Target, a ParB/Sulfiredoxin domain-containing protein from the Rhizobium/Agrobacterium group: MTTLLGLTYISNEKVPLADLDDYVTVQVPSAGFDQHLGNYAPWFWSIDRRGGGGVDFKQGKYDYWVRRIGSNQPIGFPVLSPTSKEEGWISVMDGRHRIMAIVDSGRQAFAARLPRLLLGTAQMTIPGLEIFDL

Starting minibinder, 94 residues: GLVSPTAFPVKKDGKPTELFVQIYPDKKSKDGDYLVRFLVGDGDDDDNIVWVPLIAKDKNFDSIKEVILEFVEKKGNVTVEDEDIDRAVKFLLR

A model of the two together, with the target as the first chain:
Amino acid sequence: MTTLLGLTYISNEKVPLADLDDYVTVQVPSAGFDQHLGNYAPWFWSIDRRGGGGVDFKQGKYDYWVRRIGSNQPIGFPVLSPTSKEEGWISVMDGRHRIMAIVDSGRQAFAARLPRLLLGTAQMTIPGLEIFDL
Amino acid sequence: GLVSPTAFPVKKDGKPTELFVQIYPDKKSKDGDYLVRFLVGDGDDDDNIVWVPLIAKDKNFDSIKEVILEFVEKKGNVTVEDEDIDRAVKFLLR
Repeated sequence: MTTLLGLTYISNEKVPLADLDDYVTVQVPSAGFDQHLGNYAPWFWSIDRRGGGGVDFKQGKYDYWVRRIGSNQPIGFPVLSPTSKEEGWISVMDGRHRIMAIVDSGRQAFAARLPRLLLGTAQMTIPGLEIFDL
Repeated sequence: GLVSPTAFPVKKDGKPTELFVQIYPDKKSKDGDYLVRFLVGDGDDDDNIVWVPLIAKDKNFDSIKEVILEFVEKKGNVTVEDEDIDRAVKFLLR
């Protein structure tokens, strides 16, 4: 269980791999993540800025997370993933809608689970990302 | 467990998204087999998650490419470049 900027993060039961010791908890600056997406996945921006340009965006899921965050309910950690397409590209395996809702709420960071072996790469390509060890 | 997940671009119904591939030890297998978790797009939708067994008694995962190709074919609305599949297999096996 982790608390960041008034949100309580709990285990993501849809991605049991992320509970293993092979993952670490990180705090991810919202601005750094936006910059990362602009460099590696600019199509992802249509989800964040224009209300669901991609096939993955679902308005009902976004609205659910806006409500859950607004009512201070616990949320499952977003889970990040490496890609085989491009070194340095960190993708979101689970939690795209909740990340979008957190960023849109004006919070400057979110917490996530990240593979331990990816930490060095993620710190180089997502400005300000650091281990959450508090 | 095997904790080398990957993602790579695909198209679902002609629109860009990602295919995520994760390999887990099958705790119920007496032969040390694995389970492969496939996810197309966002994990918030349980219907996007498919689990497939992977036989790994020689521990080199020779069948992983075939398992991925079978998943893509069975899904029916997902297309992917052969180069991206080959890169993902190489990534998973390193």

The site combined the target's Ser81–Lys85 segment, its Ser91–Asp94 strand, helix residues including Trp43 and Arg96, and lysine-bearing loops. The binder paired its first strand with the backbone of target Pro82 and Ser84, laid its second strand across the site, and extended an acidic loop toward the lysines. All structures and binding outcomes here were computed rather than measured. Each mutant was built on and compared with the incumbent, the best design up to that point.

For the F20L mutant, predicted affinity declined sharply. On the binder's second strand, Phe20 had rested against target Ser81, Ser91, Val92 and Met93. The leucine version could not be placed reliably, perhaps because a smaller, nonplanar side chain could not cover that patch.

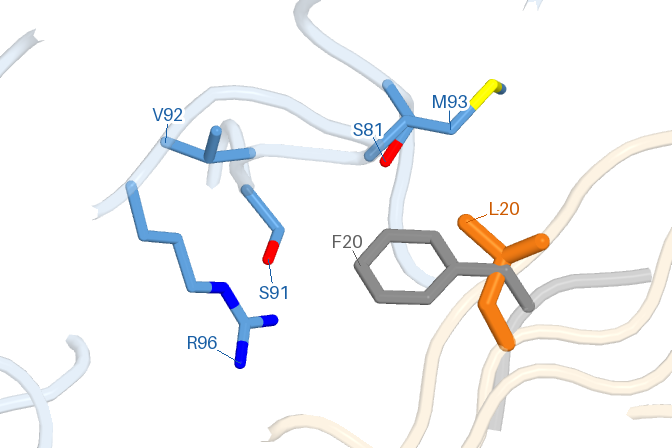
F20L near target Ser81, Ser91, Val92 and Met93, with the old side chain gray, the new one orange and target residues blue. Only one of the repeated predictions is pictured each time, with dashes for its possible hydrogen bonds; the text follows the consensus of the predictions, so the two can differ.

The predicted affinity class for Y24F+G43D was essentially unaltered. Binder position 24 lost its contacts with target Pro16 and Leu17, while the new loop aspartate met the like-charged target Asp94. The loop also lost salt bridges to target Lys58 and Arg98. The contacts did not explain why this cost so little.

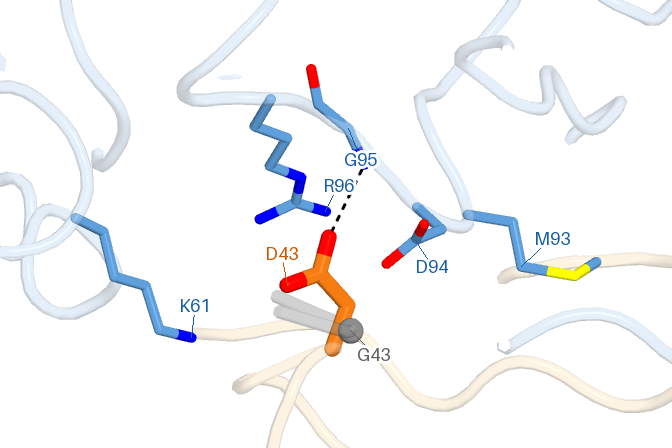
G43D beside target Lys61, Met93, Asp94 and Arg96.

Modelling D45E+F91H suggested much poorer binding to the target. Binder Asp45 had formed a salt bridge with target Lys58, and Phe91, on the binder's second helix, had touched target Pro82 and Ser84. The mutant gave no dependable bound structure, and neither mutation could be singled out.

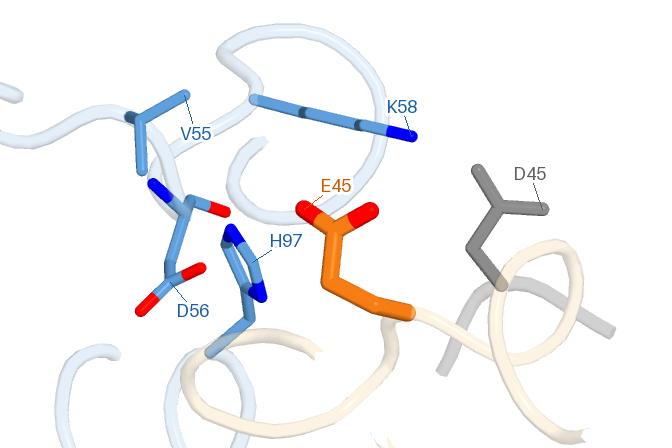
D45E, overlaid on the incumbent's pose, near target Val55, Asp56, Lys58 and His97.

With G1H+V3F, recognition of the target was expected to continue much as before. At the binder's N-terminus, His1 gained a contact with target Leu117, while position 3 lost its contact with target Asp22. These peripheral changes may have offset each other or mattered little.

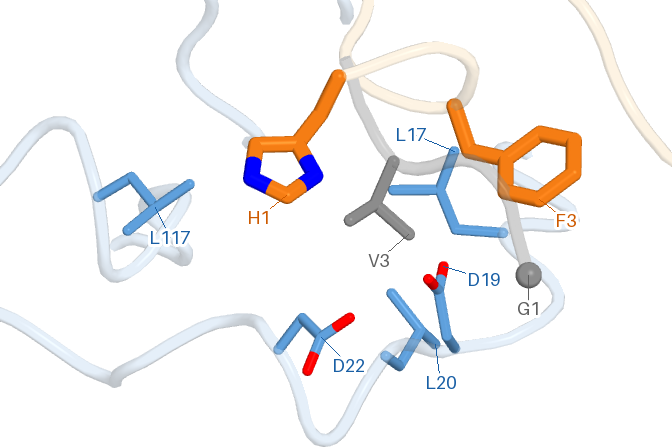
G1H+V3F near target Leu17, Asp22 and Leu117.

For G1S+D45E, predicted affinity held about steady. Binder Ser1, like the glycine, made no lasting contact. Glu45 still touched target Lys58 but without the salt bridge. Binder Asp42 took over that pairing and Asp44 rearranged its own, suggesting that the acidic loop could redistribute its interactions.

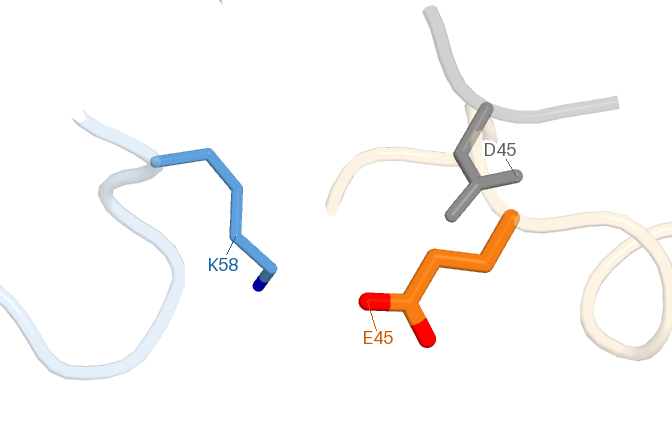
D45E beside target Lys58.

The predicted affinity class for F20I+D42Q was severely compromised. The binder gave up its ring over target Ser91–Met93, along with an aspartate that had hydrogen-bonded to target His97 near the like-charged Asp94. No reliable complex emerged. F20L made the missing ring the likelier cause, though this pair did not isolate it.

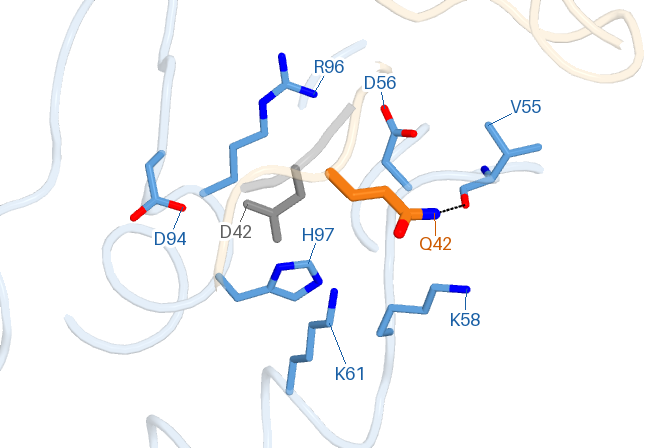
D42Q among target Lys58, Lys61, Asp94 and His97.

Modelling E18D suggested far poorer binding. From the binder's second strand, Glu18 had touched target Trp43 and Trp89, hydrogen-bonded to Ser91 and formed a salt bridge with Arg96. Aspartate kept the charge but yielded no trustworthy placement, so the reach of one extra methylene probably mattered.

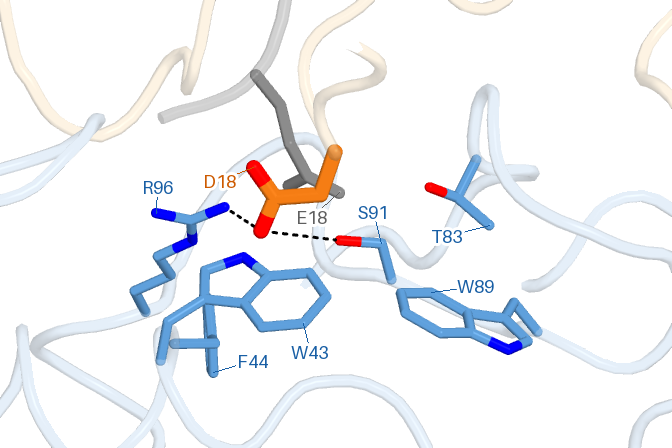
E18D near target Trp43, Trp89, Ser91 and Arg96.

With V3A+I49E, recognition was predicted to stay about the same. The smaller binder Ala3 only grazed target Asp22 and Tyr23, and Glu49, on the fourth strand, lost the isoleucine's faint contact with target Lys14. Neither original side chain appeared to contribute much.

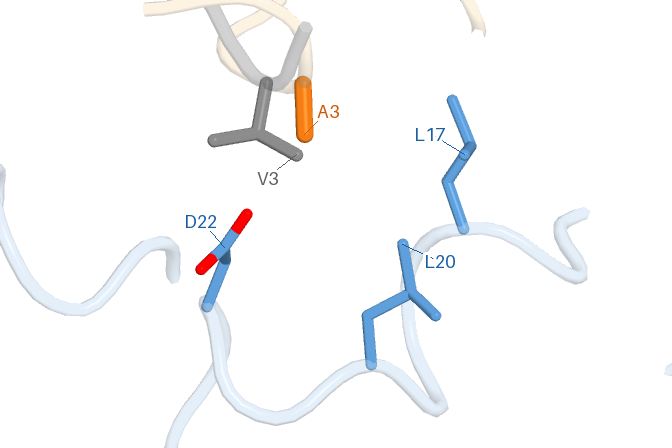
V3A near target Leu17, Leu20 and Asp22.

For the Q22F mutant, predicted affinity declined. On the binder's second strand, phenylalanine met target Leu17 and Met93 just as glutamine had. The contacts offered no clear explanation, although the ring may have been too bulky despite its hydrophobic neighbors.

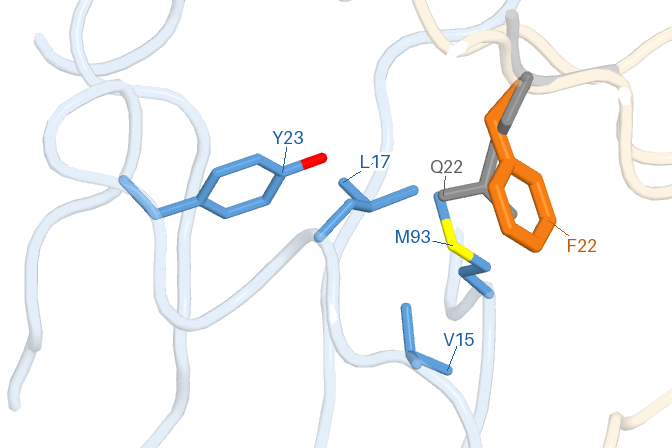
Q22F near target Val15, Leu17, Tyr23 and Met93.

The predicted affinity class for F20V was heavily compromised. Without the binder's ring against target Ser81 and Ser91–Met93, the model again found no convincing bound arrangement. Hydrophobicity alone seemed insufficient here.

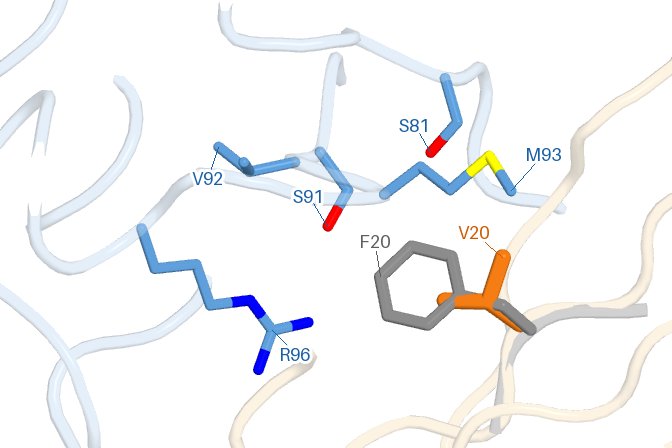
F20V near target Ser81, Ser91, Val92 and Met93.

Modelling K12L+L39Q suggested better binding, and this mutant replaced the starting design as the incumbent. On the binder's third strand, Leu39 had leaned on target Met93, whereas Gln39 hydrogen-bonded to its backbone. Binder position 12 lost a glancing contact with target Val55. Satisfying a backbone polar group was a plausible source of the gain, but the mutations were not tested separately.

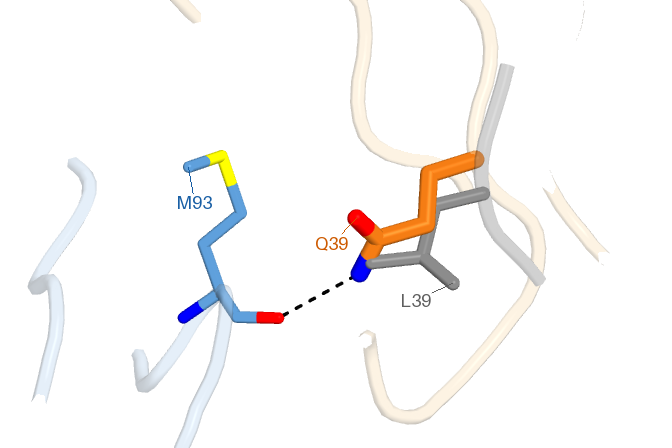
L39Q beside target Met93.

With A7L+D46E, recognition was predicted to deteriorate sharply. Binder Ala7 had made backbone hydrogen bonds with target Pro82 and Ser84. Leu7 reached target Ser91 and bonded to Thr83 but lost the Pro82 bond, suggesting that its bulk distorted the strand pairing. Binder Glu46 merely brushed target Lys14, where the incumbent's aspartate had no stable contact.

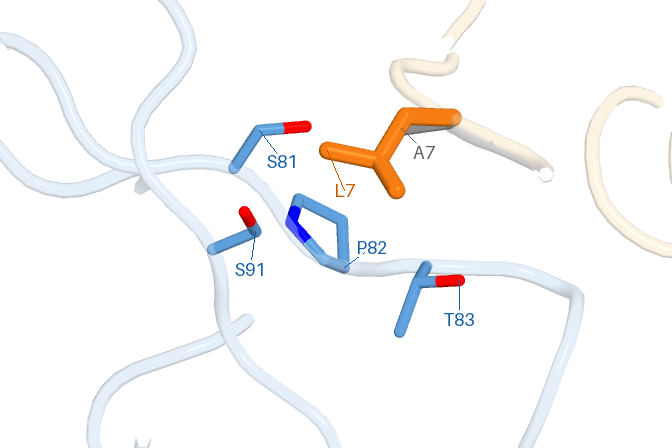
A7L near target Ser81, Pro82, Thr83 and Ser91.

For E18R+R94K, predicted affinity fell steeply. Binder Arg18 found a salt bridge with target Asp56 but surrendered the glutamate's bonds to Ser91 and Arg96. At the binder's C-terminus, position 94 lost only a marginal contact with target Leu117. The charge reversal near target Arg96 was the likelier cause, consistent with the sensitivity seen in E18D.

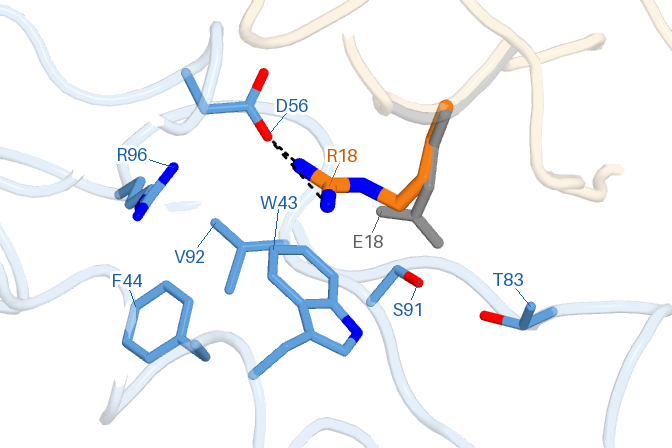
E18R near target Phe44, Asp56, Ser91 and Arg96.

The predicted affinity class for F20I alone was severely compromised. Binder Ile20 kept contact with target Met93 but no longer reached Ser81 or Val92, and binder Ala7 lost a hydrogen bond to target Ser84. This supported the idea that a broad ring was needed to span both target strands.

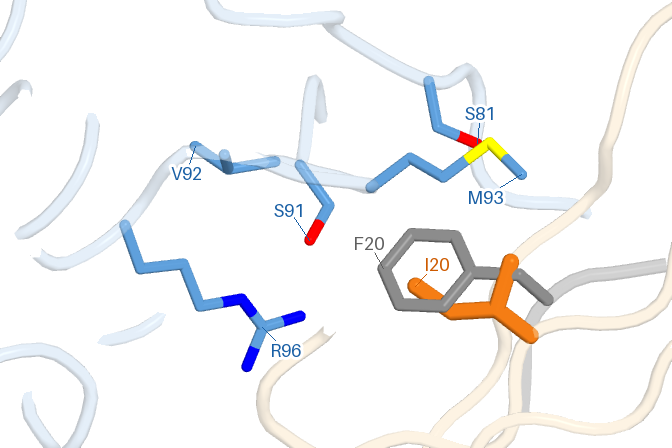
F20I near target Ser81, Ser91, Val92 and Met93.

Modelling A7P+P16K suggested much poorer binding. Binder Pro7 touched target Pro82 but lost the backbone hydrogen bond to it, as expected of a residue with no amide hydrogen. Neighboring Thr6 also lost its bonds to target Ser84. Binder Lys16 preserved the proline's contact with target Trp43, so disturbed strand pairing seemed the more probable cause.

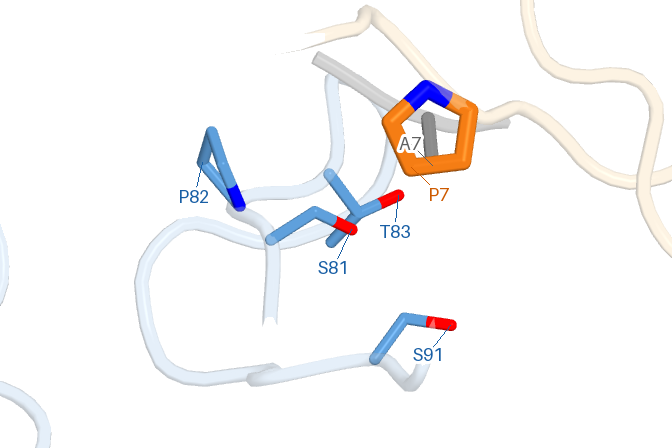
A7P near target Ser81, Pro82, Thr83 and Ser91.

With P9L+T17A, recognition was expected to deteriorate greatly. Position 9, on the binder's first strand, switched from target Lys85 to Trp43. Binder Ala17, lacking threonine's hydroxyl, lost the hydrogen bond to target Asp56 and only skimmed Val55. Either mutation could have been responsible.

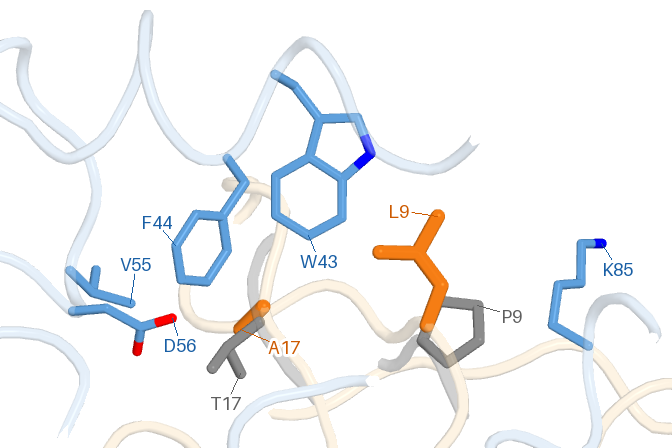
P9L+T17A near target Trp43, Val55, Asp56 and Lys85.

For L2D+F20H, predicted affinity declined. Binder Asp2 lost the leucine's contact with target Tyr23 and its backbone bond to Asp22, possibly through charge repulsion. Binder His20 retained only target Met93. The drop was milder than with aliphatic residues at position 20, hinting that a flat ring helped, though the contacts did not show how.

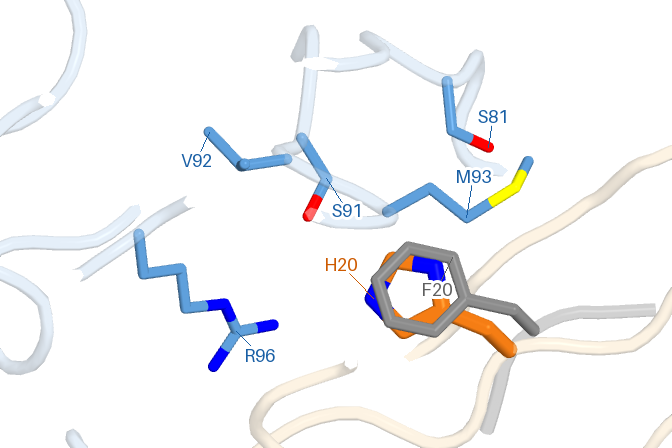
F20H near target Ser81, Ser91, Val92 and Met93.

The predicted affinity class for P9F+Q22T was improved, and both mutations joined the incumbent. Where binder Pro9 had touched target Lys85, Phe9 settled against Tyr40, Trp43 and Trp89, an aromatic cluster well suited to another ring. The shorter binder Thr22 largely withdrew from target Met93. The aromatic packing offered the readiest explanation, but neither mutation was isolated.

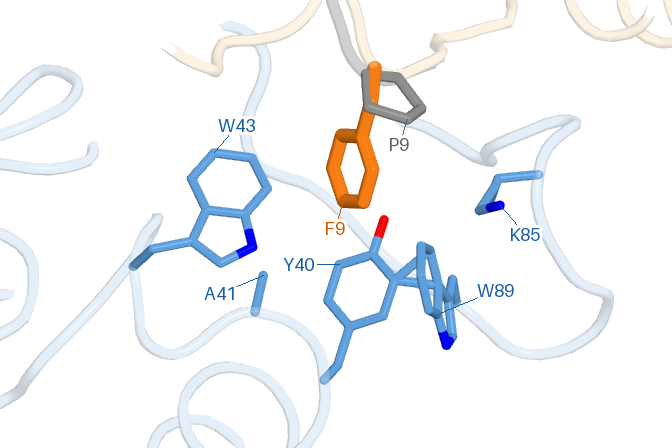
P9F near target Tyr40, Trp43, Lys85 and Trp89.

Modelling F91H suggested better binding, and the mutation was kept. Binder His91 met target Pro82, Thr83 and Ser84, as the phenylalanine had. A polar ring may have suited this hydroxyl-bearing stretch, though the unchanged partners left the reason uncertain. The same mutation had fared far worse alongside D45E in the starting design, so its benefit apparently depended on context.

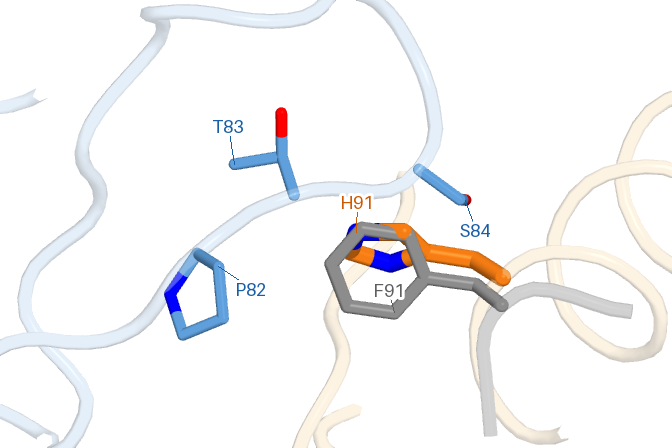
F91H beside target Pro82, Thr83 and Ser84.

The best design overall carried P9F+K12L+Q22T+L39Q+F91H and was predicted to bind far better than the start, with a confidently modelled interface: GLVSPTAFFVKLDGKPTELFVTIYPDKKSKDGDYLVRFQVGDGDDDDNIVWVPLIAKDKNFDSIKEVILEFVEKKGNVTVEDEDIDRAVKHLLR

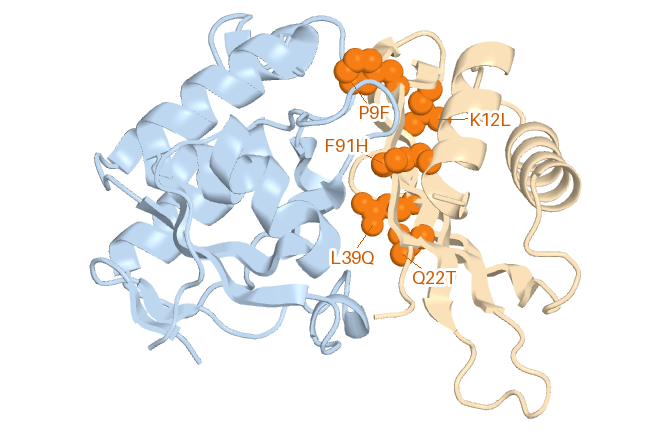
The whole final complex, with the target pale blue, the binder pale orange and side chains that differ from the start as orange spheres.

The predictions favored a binder anchored by Phe20 across target Ser81, Val92 and Met93, by Glu18 with the length and charge to reach target Ser91 and Arg96, and by a small Ala7 whose backbone paired with target Pro82 and Ser84. Around these, they favored Phe9 against the target's aromatic cluster and Gln39 at the backbone of target Met93, each assessed only with a partner mutation, and His91 in that improved background. The binder's N-terminus and acidic loop tolerated several changes, although the best design kept Asp42 and Asp44 facing target lysines. The predictions argued against aliphatic residues at binder position 20, a shorter acid at 18 and phenylalanine at 22. On the weaker evidence of paired mutations, they also discouraged a positive charge at 18, bulk or proline at 7, and removal of the Thr17 hydroxyl.